Student: The target is a DUF1922 domain-containing protein from Archaea: MPRRTRVSRLSMYGVVVCPRCKRAKGVNLKQKTTTCQCGFDIHIVPARIRGRAESARELAPLVGKVSAELAGGTEEYRRAQAPVRRRRSRDAHVRVIAVAGKGRDRASRVRSAAIELTRELEVFSLSDWERVLAGLGVPNPAEALATLVEENTVFEPKAGFFRAVALNP

The starting minibinder is: SRTYRVRAFRRADGRLLQAEFRLYARGMSLRQALARALEIARLIPPAFWRDPFRPGDNVVAALNSPDGITLELEEEQ

Predicted structure:
């Protein structure tokens, strides 16, 4: 669809919160309504605008900020999950080191670590990566991860979380 | 261009969801880049699919897949 727009220097984007599902959504403020993913039609009125942005590029961080403000009620949920996640991660790291350590050279061990971490955790953090590579004696874990990402061996579905693309060679 | 930002869409329970990632497409045609992006999008965990959170910008290619995943490739500046 062509990107010809009637938007001037006063183009306005904003964040609204769905009154039904309570999720934050970015919108063009020239619209009178927007439809939430839950199906609710949100009327865009000043009282529902939680923040404004002049460009689409600025809108995404703002949605994130508003979402974090709303997630204040989920802090208890996040704390309750932290001990389970740490135990699961620690057990997974041990198993990954054991399996990936069988690789015949460093490159094979690094690729195997990404695959096995993905199998164990679905997605892995930089902290998971650093611990596993330390267990394998592989230096410069951030550089090794960046290389795998640039080769599309690994991708980053969410900032700070990684996943191997192919699990079977 | 060699790097694209991929905007991926799918429906779950009648809701439109969005995810995104960066694709390094050195040496790929736009067709090859779309095919690779689709493969990666199928691997995005359910927890990372969210309400649409960003409008498109500089879209240079798009794909509608038979399994209901829609992709847009955005040219990186």
């Amino acid at each position: 669809m062509p990107r010809r727009t009637r938007v001037s220097r006063l183009s306005m984007y904003g964040v609204v919160v769905c009154p039904r599902c309570k999720r934050a959504k970015g919108v063009n403020l020239k619209q009178k309504t927007t439809t939430c993913q839950c199906g609710f039609d949100i009327h865009i009125v000043p009282a529902r605008i939680r923040g404004r942005a002049e460009s689409a590029r600025e809108l995404a961080p703002l949605v994130g900020k508003v979402s974090a403000e709303l997630a204040g009620g989920t802090e208890e949920y996040r704390r309750a999950q932290a001990p389970v996640r740490r135990r699961r991660s620690r057990d997974a790291h041990v198993r990954v080191i054991a399996v990936a350590g069988k690789g015949r050279d460093r490159a094979s061990r690094v690729r195997s670590a990404a695959i096995e971490l993905t199998r164990e955790l679905e997605v892995f953090s930089l902290s998971d990566w650093e611990r596993v590579l330390a267990g394998l004696g592989v230096p410069n874990p951030a550089e090794a991860l960046a290389t795998l990402v640039e080769e599309n061996t690994v991708f980053e579905p969410k900032a700070g979380f990684f996943r191997a693309v192919a699990l079977n060679p | 261009s060699r790097t694209y930002r991929v905007r991926a869409f799918r429906r779950a329970d009648g809701r439109l969801l969005q995810a995104e990632f960066r694709l390094y497409a050195r040496g790929m045609s736009l067709r090859q880049a779309l095919a690779r992006a689709l493969e990666i999008a199928r691997l995005i965990p359910p927890a990372f699919w969210r309400d649409p959170f960003r409008p498109g910008d500089n879209v240079v290619a798009a794909l509608n897949s038979p399994d209901g995943i829609t992709l847009e490739l955005e040219e990186e500046q």

Tutor: Every structure and binding outcome here is a prediction from modelling, not a measurement.

Student: Is complex formation predicted to be favoured or disfavoured by L23Y+L43I in the binder?

Tutor: Favoured, and this mutant becomes the current lead. On the binder's second strand, L23 only grazes target N152, whereas the larger tyrosine rests against it. In the first helix, I43 keeps leucine's packing on target F155 and V165 and its backbone hydrogen bond to target R163. The binder shifts, and its P45 loses contact with target P157. The tyrosine contact may help, but with both mutations arriving together, neither can take the credit.

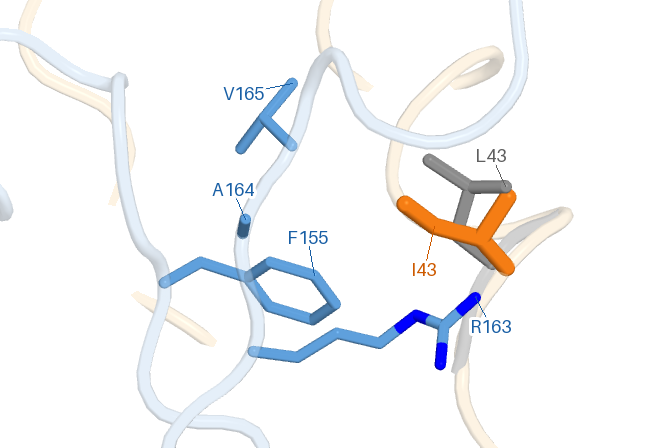
L43I near target F155, R163, A164 and V165, with the old binder overlaid on the new pose, the old side chain gray, the new one orange and target residues blue. Only one of the repeated predictions is pictured each time, with dashes for its possible hydrogen bonds; the text goes by what most predictions agree on, which may be fewer bonds.

Student: Predict the consequence of Y23L+I40V for target engagement.

Tutor: Probably much weaker engagement, with no reliable docked structure. In the current lead, Y23 lies against target N152, and I40, in the first helix, sits on target F155 and V165. Both replacements are smaller, and valine may fall short of that hydrophobic patch, though the pair doesn't isolate either effect.

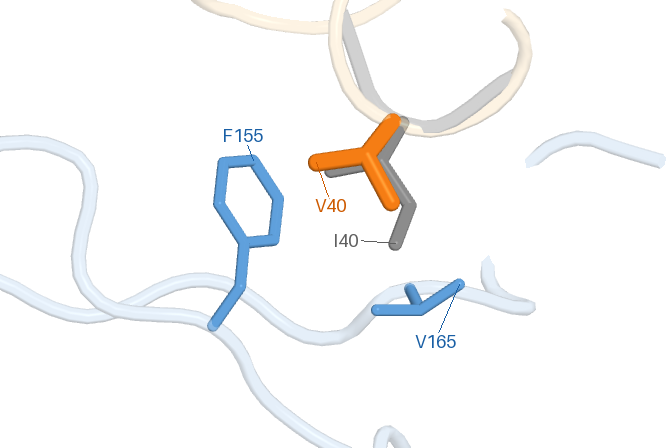
I40V with target F155 and V165, overlaid on the lead's pose.

Student: Hypothetically, would I40K+I43N+E76L make the binder worse or better at binding?

Tutor: Far worse, by prediction, and no convincing complex emerges. Binder I40 and I43 both cover target F155 and V165. A charged lysine and a polar asparagine would be costly to bury there, which is a likely explanation. Binder E76, near the chain's end, has no lasting contact with the target to lose.

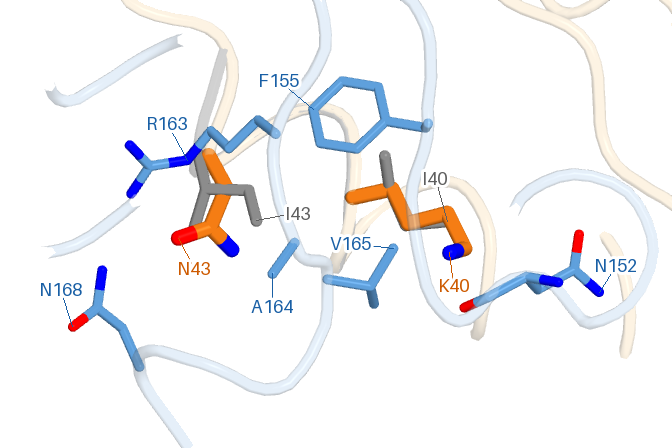
I43N and I40K overlaid on the lead's pose, among target residues including F155, R163 and V165.

Student: I'm thinking about E20I+D57P+E76T. Is it worth it?

Tutor: Probably not; binding is predicted to fall sharply, leaving no dependable pose. Binder E20, on the second strand, only brushes target E156 and P157, and the loop residues D57 and E76 make no consistent contact. The contacts don't explain this. Proline at 57 might strain the binder's own fold, but that is a guess.

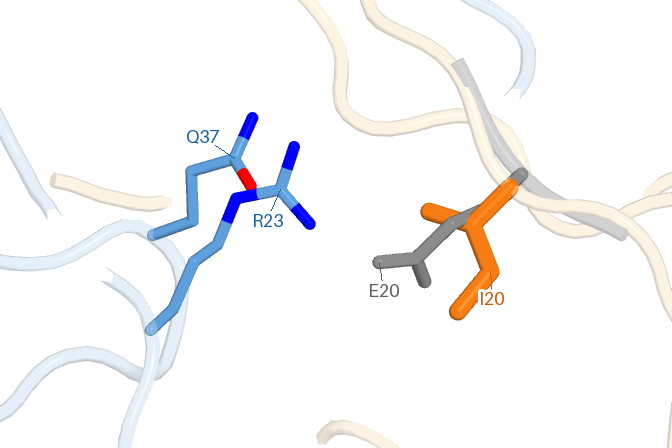
E20I overlaid on the lead's pose, with target R23 and Q37.

Student: Does Y24P favour or disfavour the modelled complex?

Tutor: It strongly disfavours it, and the binder finds no settled position. Y24, on the second strand, packs against target V149 and E150, and its backbone hydrogen-bonds to target N152. Proline removes the aromatic ring, lacks an amide hydrogen and fits poorly in a strand, so it plausibly disrupts both the packing and the backbone pairing.

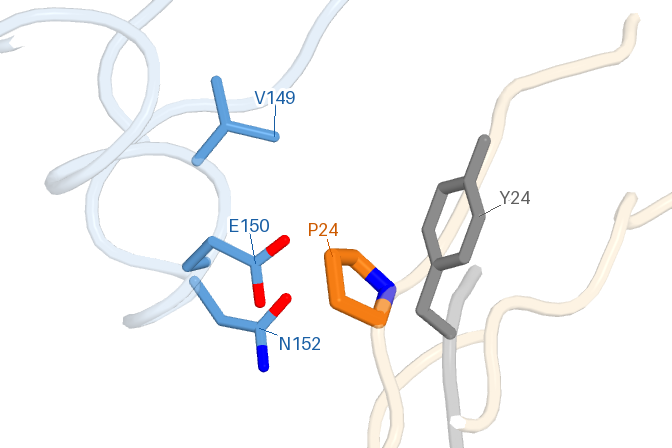
Y24P with target V149, E150 and N152.

Student: What do you predict I40M does to engagement?

Tutor: Probably much stronger engagement, so this becomes the current lead. Methionine touches the same target residues as isoleucine, F155 and V165, but the binder resettles. Its loop residues I44 and P45 gain packing on target P157, while its I43 loses the backbone hydrogen bond to target R163. I infer that the longer, flexible, unbranched side chain fits the patch in a way that lets the following loop close in.

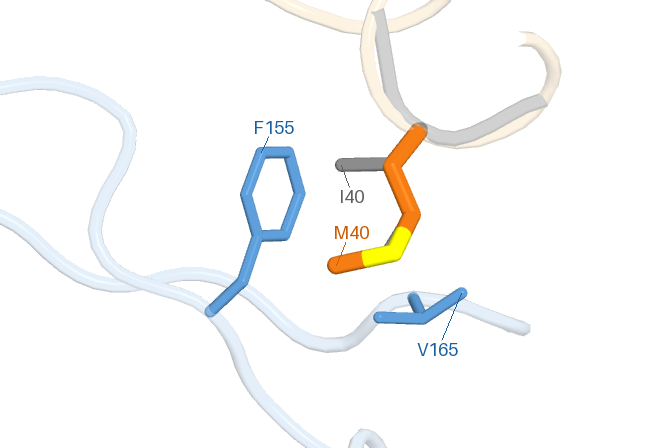
I40M with target F155 and V165, the old binder overlaid on the new pose.

Student: Would Y24P+I43L+F53Y be expected to make binding worse or better?

Tutor: Much worse in the prediction, with no trustworthy pose. Binder I43 now packs on target F155, R163 and V165, and leucine offers similar chemistry. Binder F53 is a loop residue without a regular target contact. Y24P was damaging enough alone to account for this, so we learn little about the other mutations.

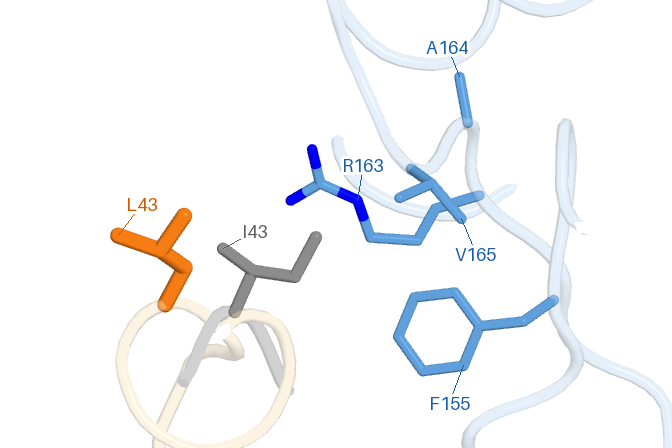
I43L overlaid on the lead's pose, with target F155, R163, A164 and V165.

Student: Is Y23L+Y24R+P66A worth making?

Tutor: Probably not; predicted binding drops. The pose shifts, and binder L23 only skims target N152. Binder R24 keeps the packing on target V149 and E150 and the backbone bond to N152, and adds a salt bridge with E150. Binder position 66, in a loop, has no stable contact either way. A new charge pair doesn't guarantee a gain, perhaps because an exposed salt bridge competes with water.

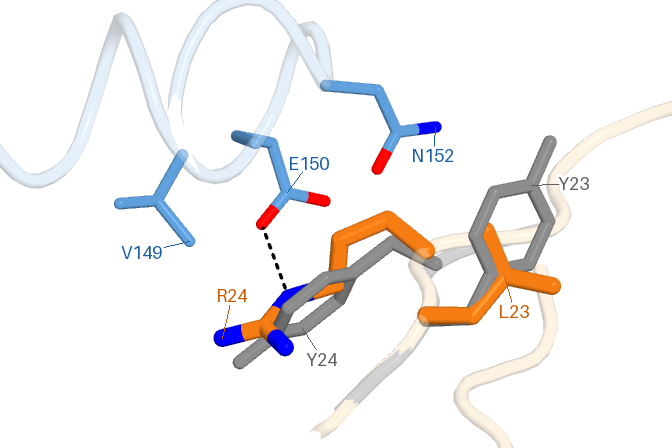
Y24R and Y23L with target V149, E150 and N152, the old binder overlaid on the new pose.

Student: Is complex formation favoured or disfavoured by Y23L alone?

Tutor: Neither; predicted formation is about the same, and the current lead keeps Y23. The pose moves and packing on target N152 dwindles to a light touch, so that contact seems dispensable in this background. This points to Y24R or P66A in the previous mutant, with Y24R the likelier cause because it sits at the interface.

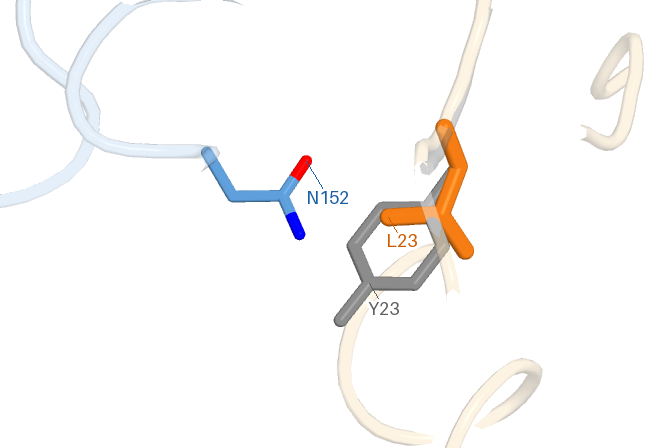
Y23L with target N152, the old binder overlaid on the new pose.

Student: Predict how I44A+P45A+A47L affects engagement.

Tutor: Probably far weaker engagement, and no credible complex forms. All are in the loop after the binder's first helix. I44 lies on target F155 and P157, P45 lies on target V123 and P157, and A47 has no steady partner. The alanines remove nonpolar surface, and losing proline may loosen the loop, though the added leucine could also contribute.

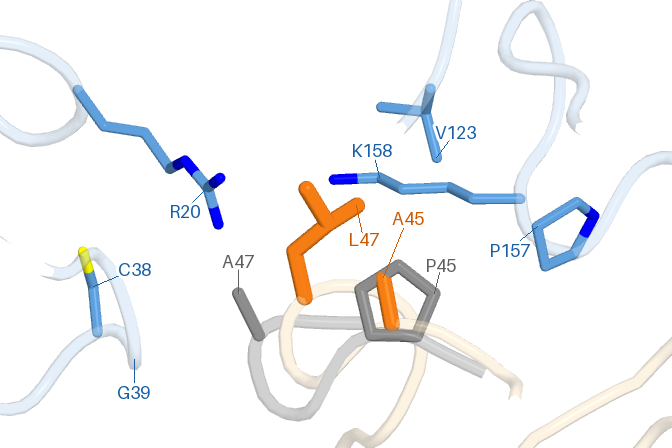
A47L and P45A overlaid on the lead's pose, among target residues including V123, P157 and K158.

Student: Hypothetically, is Y24P alone worse or better now that the binder carries M40?

Tutor: Far worse, the prediction says, again without a reliable pose. M40 apparently cannot make up for disturbing the strand where binder Y24 meets target V149, E150 and N152.

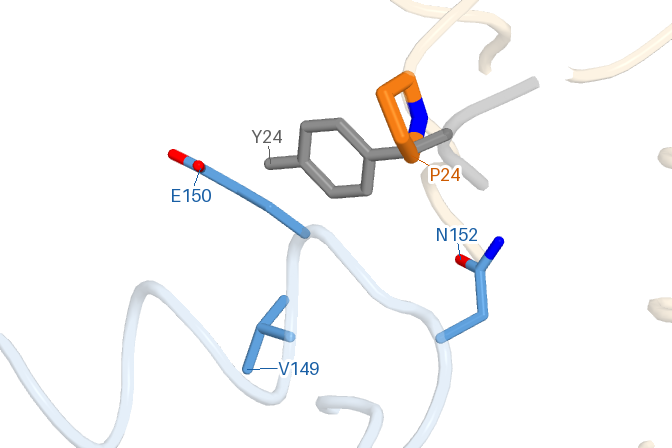
Y24P overlaid on the lead's pose, with target V149, E150 and N152.

Student: How about Y24P+L71V? Is that worthwhile?

Tutor: Probably not; a steep loss of binding is predicted, with no well-defined complex. Binder L71, on the fourth strand, makes no persistent target contact. Shortening it offers no rescue, and the proline's likely disruption beside target N152 is explanation enough.

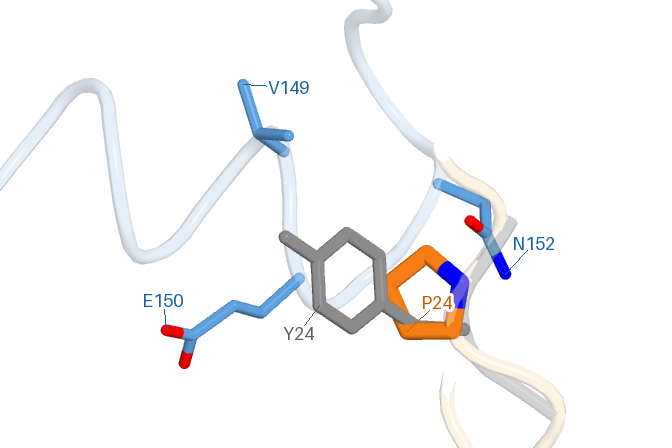
Y24P with target V149, E150 and N152, the mutant overlaid on the lead's pose.

Student: Does M40L+I43E+F48W favour or disfavour the predicted complex?

Tutor: It heavily disfavours it, and no firm pose remains. Binder M40 and I43 share target F155 and V165, while the loop residue F48 nestles against target V123, P157, K158 and F161. Leucine changes the shape at 40, glutamate puts charge on a hydrophobic patch despite target R163 nearby, and tryptophan may crowd the site at 48. Any of these could be responsible.

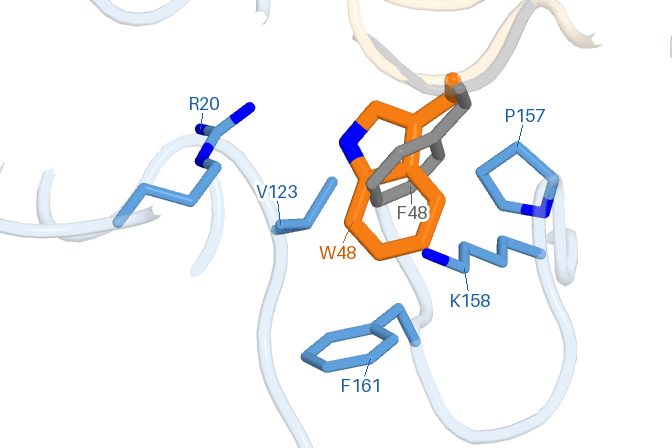
F48W overlaid on the lead's pose, with target R20, V123, P157, K158 and F161.

Student: What is the predicted consequence of Y4F+I43L+F53Y for engagement?

Tutor: Probably stronger engagement, making this the current lead. Binder L43, the starting residue restored, packs on target F155, R163 and V165 just as isoleucine does. Binder positions 4, on the first strand, and 53 have no sustained target contact before or after. The pose shifts, but the contacts don't reveal which mutation helps. I43L and F53Y also appeared alongside Y24P, which supports blaming the proline there.

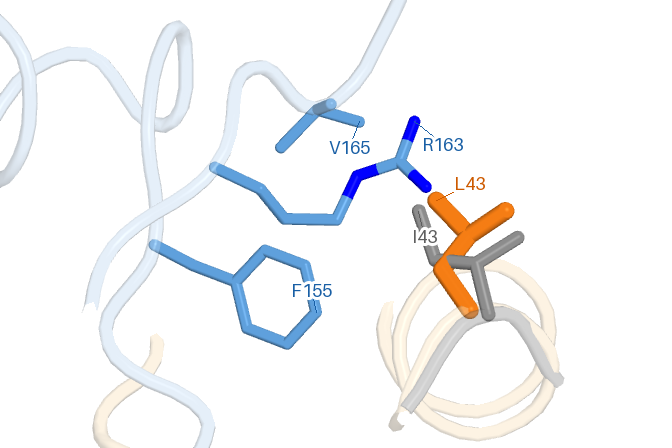
I43L with target F155, R163 and V165, the old binder overlaid on the new pose.

Student: Would Y24L make this binder worse or better, hypothetically?

Tutor: Worse in predicted binding. Leucine keeps the backbone bond to target N152 and the packing on E150, but no longer reaches V149. The pose shifts and binder P45 picks up target E122, without making up the difference. So the side chain matters too, and tyrosine's broad ring seems to cover this surface better.

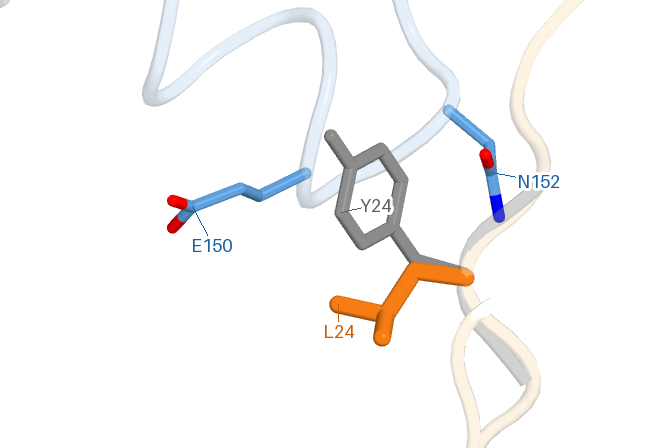
Y24L with target E150 and N152, the old binder overlaid on the new pose.

Student: I'm considering R22H+L43F. Is it worth it?

Tutor: Probably not; binding is predicted to fall a long way. Binder R22, on the second strand, lightly touches target P19, R20 and K22, and histidine loses those contacts. Binder F43 still packs on target F155, R163 and V165, but the pose moves. The ring may be too bulky there, although its effect can't be separated from that of R22H.

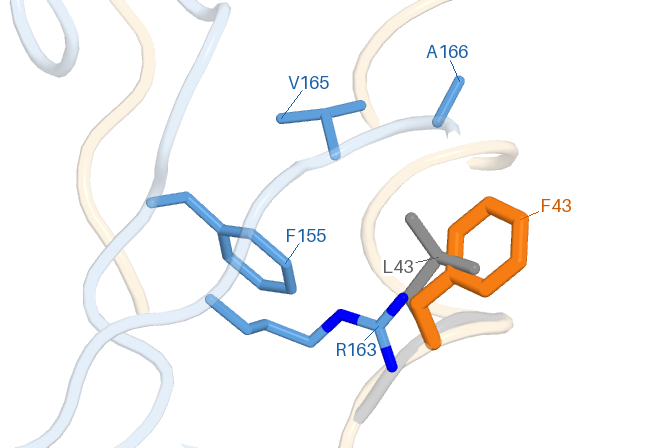
L43F with target F155, R163, V165 and A166, the old binder overlaid on the new pose.

Student: Which design comes out best overall?

Tutor: The one carrying Y4F+L23Y+I40M+F53Y, with position 43 back at leucine. It has a confidently modelled interface and is predicted to bind far better than the start: SRTFRVRAFRRADGRLLQAEFRYYARGMSLRQALARALEMARLIPPAFWRDPYRPGDNVVAALNSPDGITLELEEEQ

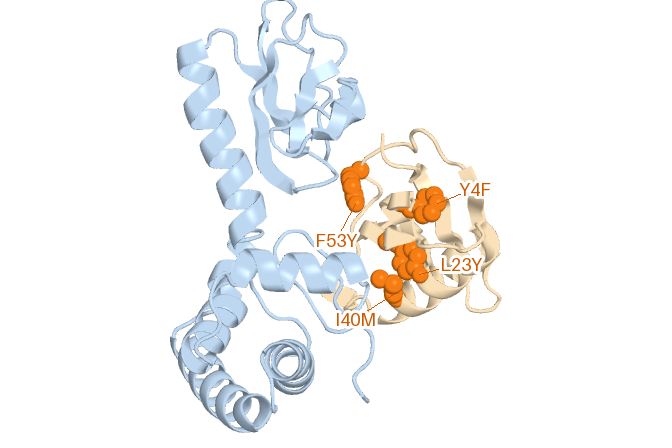
The final complex, with the target pale blue, the binder pale orange and side chains that differ from the start as orange spheres.

Student: So what does this target want from a binder?

Tutor: The predictions favour nonpolar cover over target F155 and V165, supplied by binder F21, M40 and L43. Methionine at 40 is the clearest single gain, and leucine or isoleucine suits 43. They also favour keeping the binder's I44, P45 and F48, which extend that cover across target P157, V123 and F161.

On the binder's strand, they favour tyrosine at 24, with its ring on target V149 and E150 and its backbone bonded to N152. Nearby, binder R26 hydrogen-bonds to the backbone of target E150 and E151, though its importance is untested. Position 23 accepts tyrosine or leucine.

The clearest thing to avoid is proline at 24, and leucine there also lowers predicted binding. With less certainty, since these come only in combinations, the predictions argue against arginine at 24, charged or polar residues at 40 and 43, valine or leucine at 40, larger rings at 43 and 48, and trimming 44 and 45 to alanine.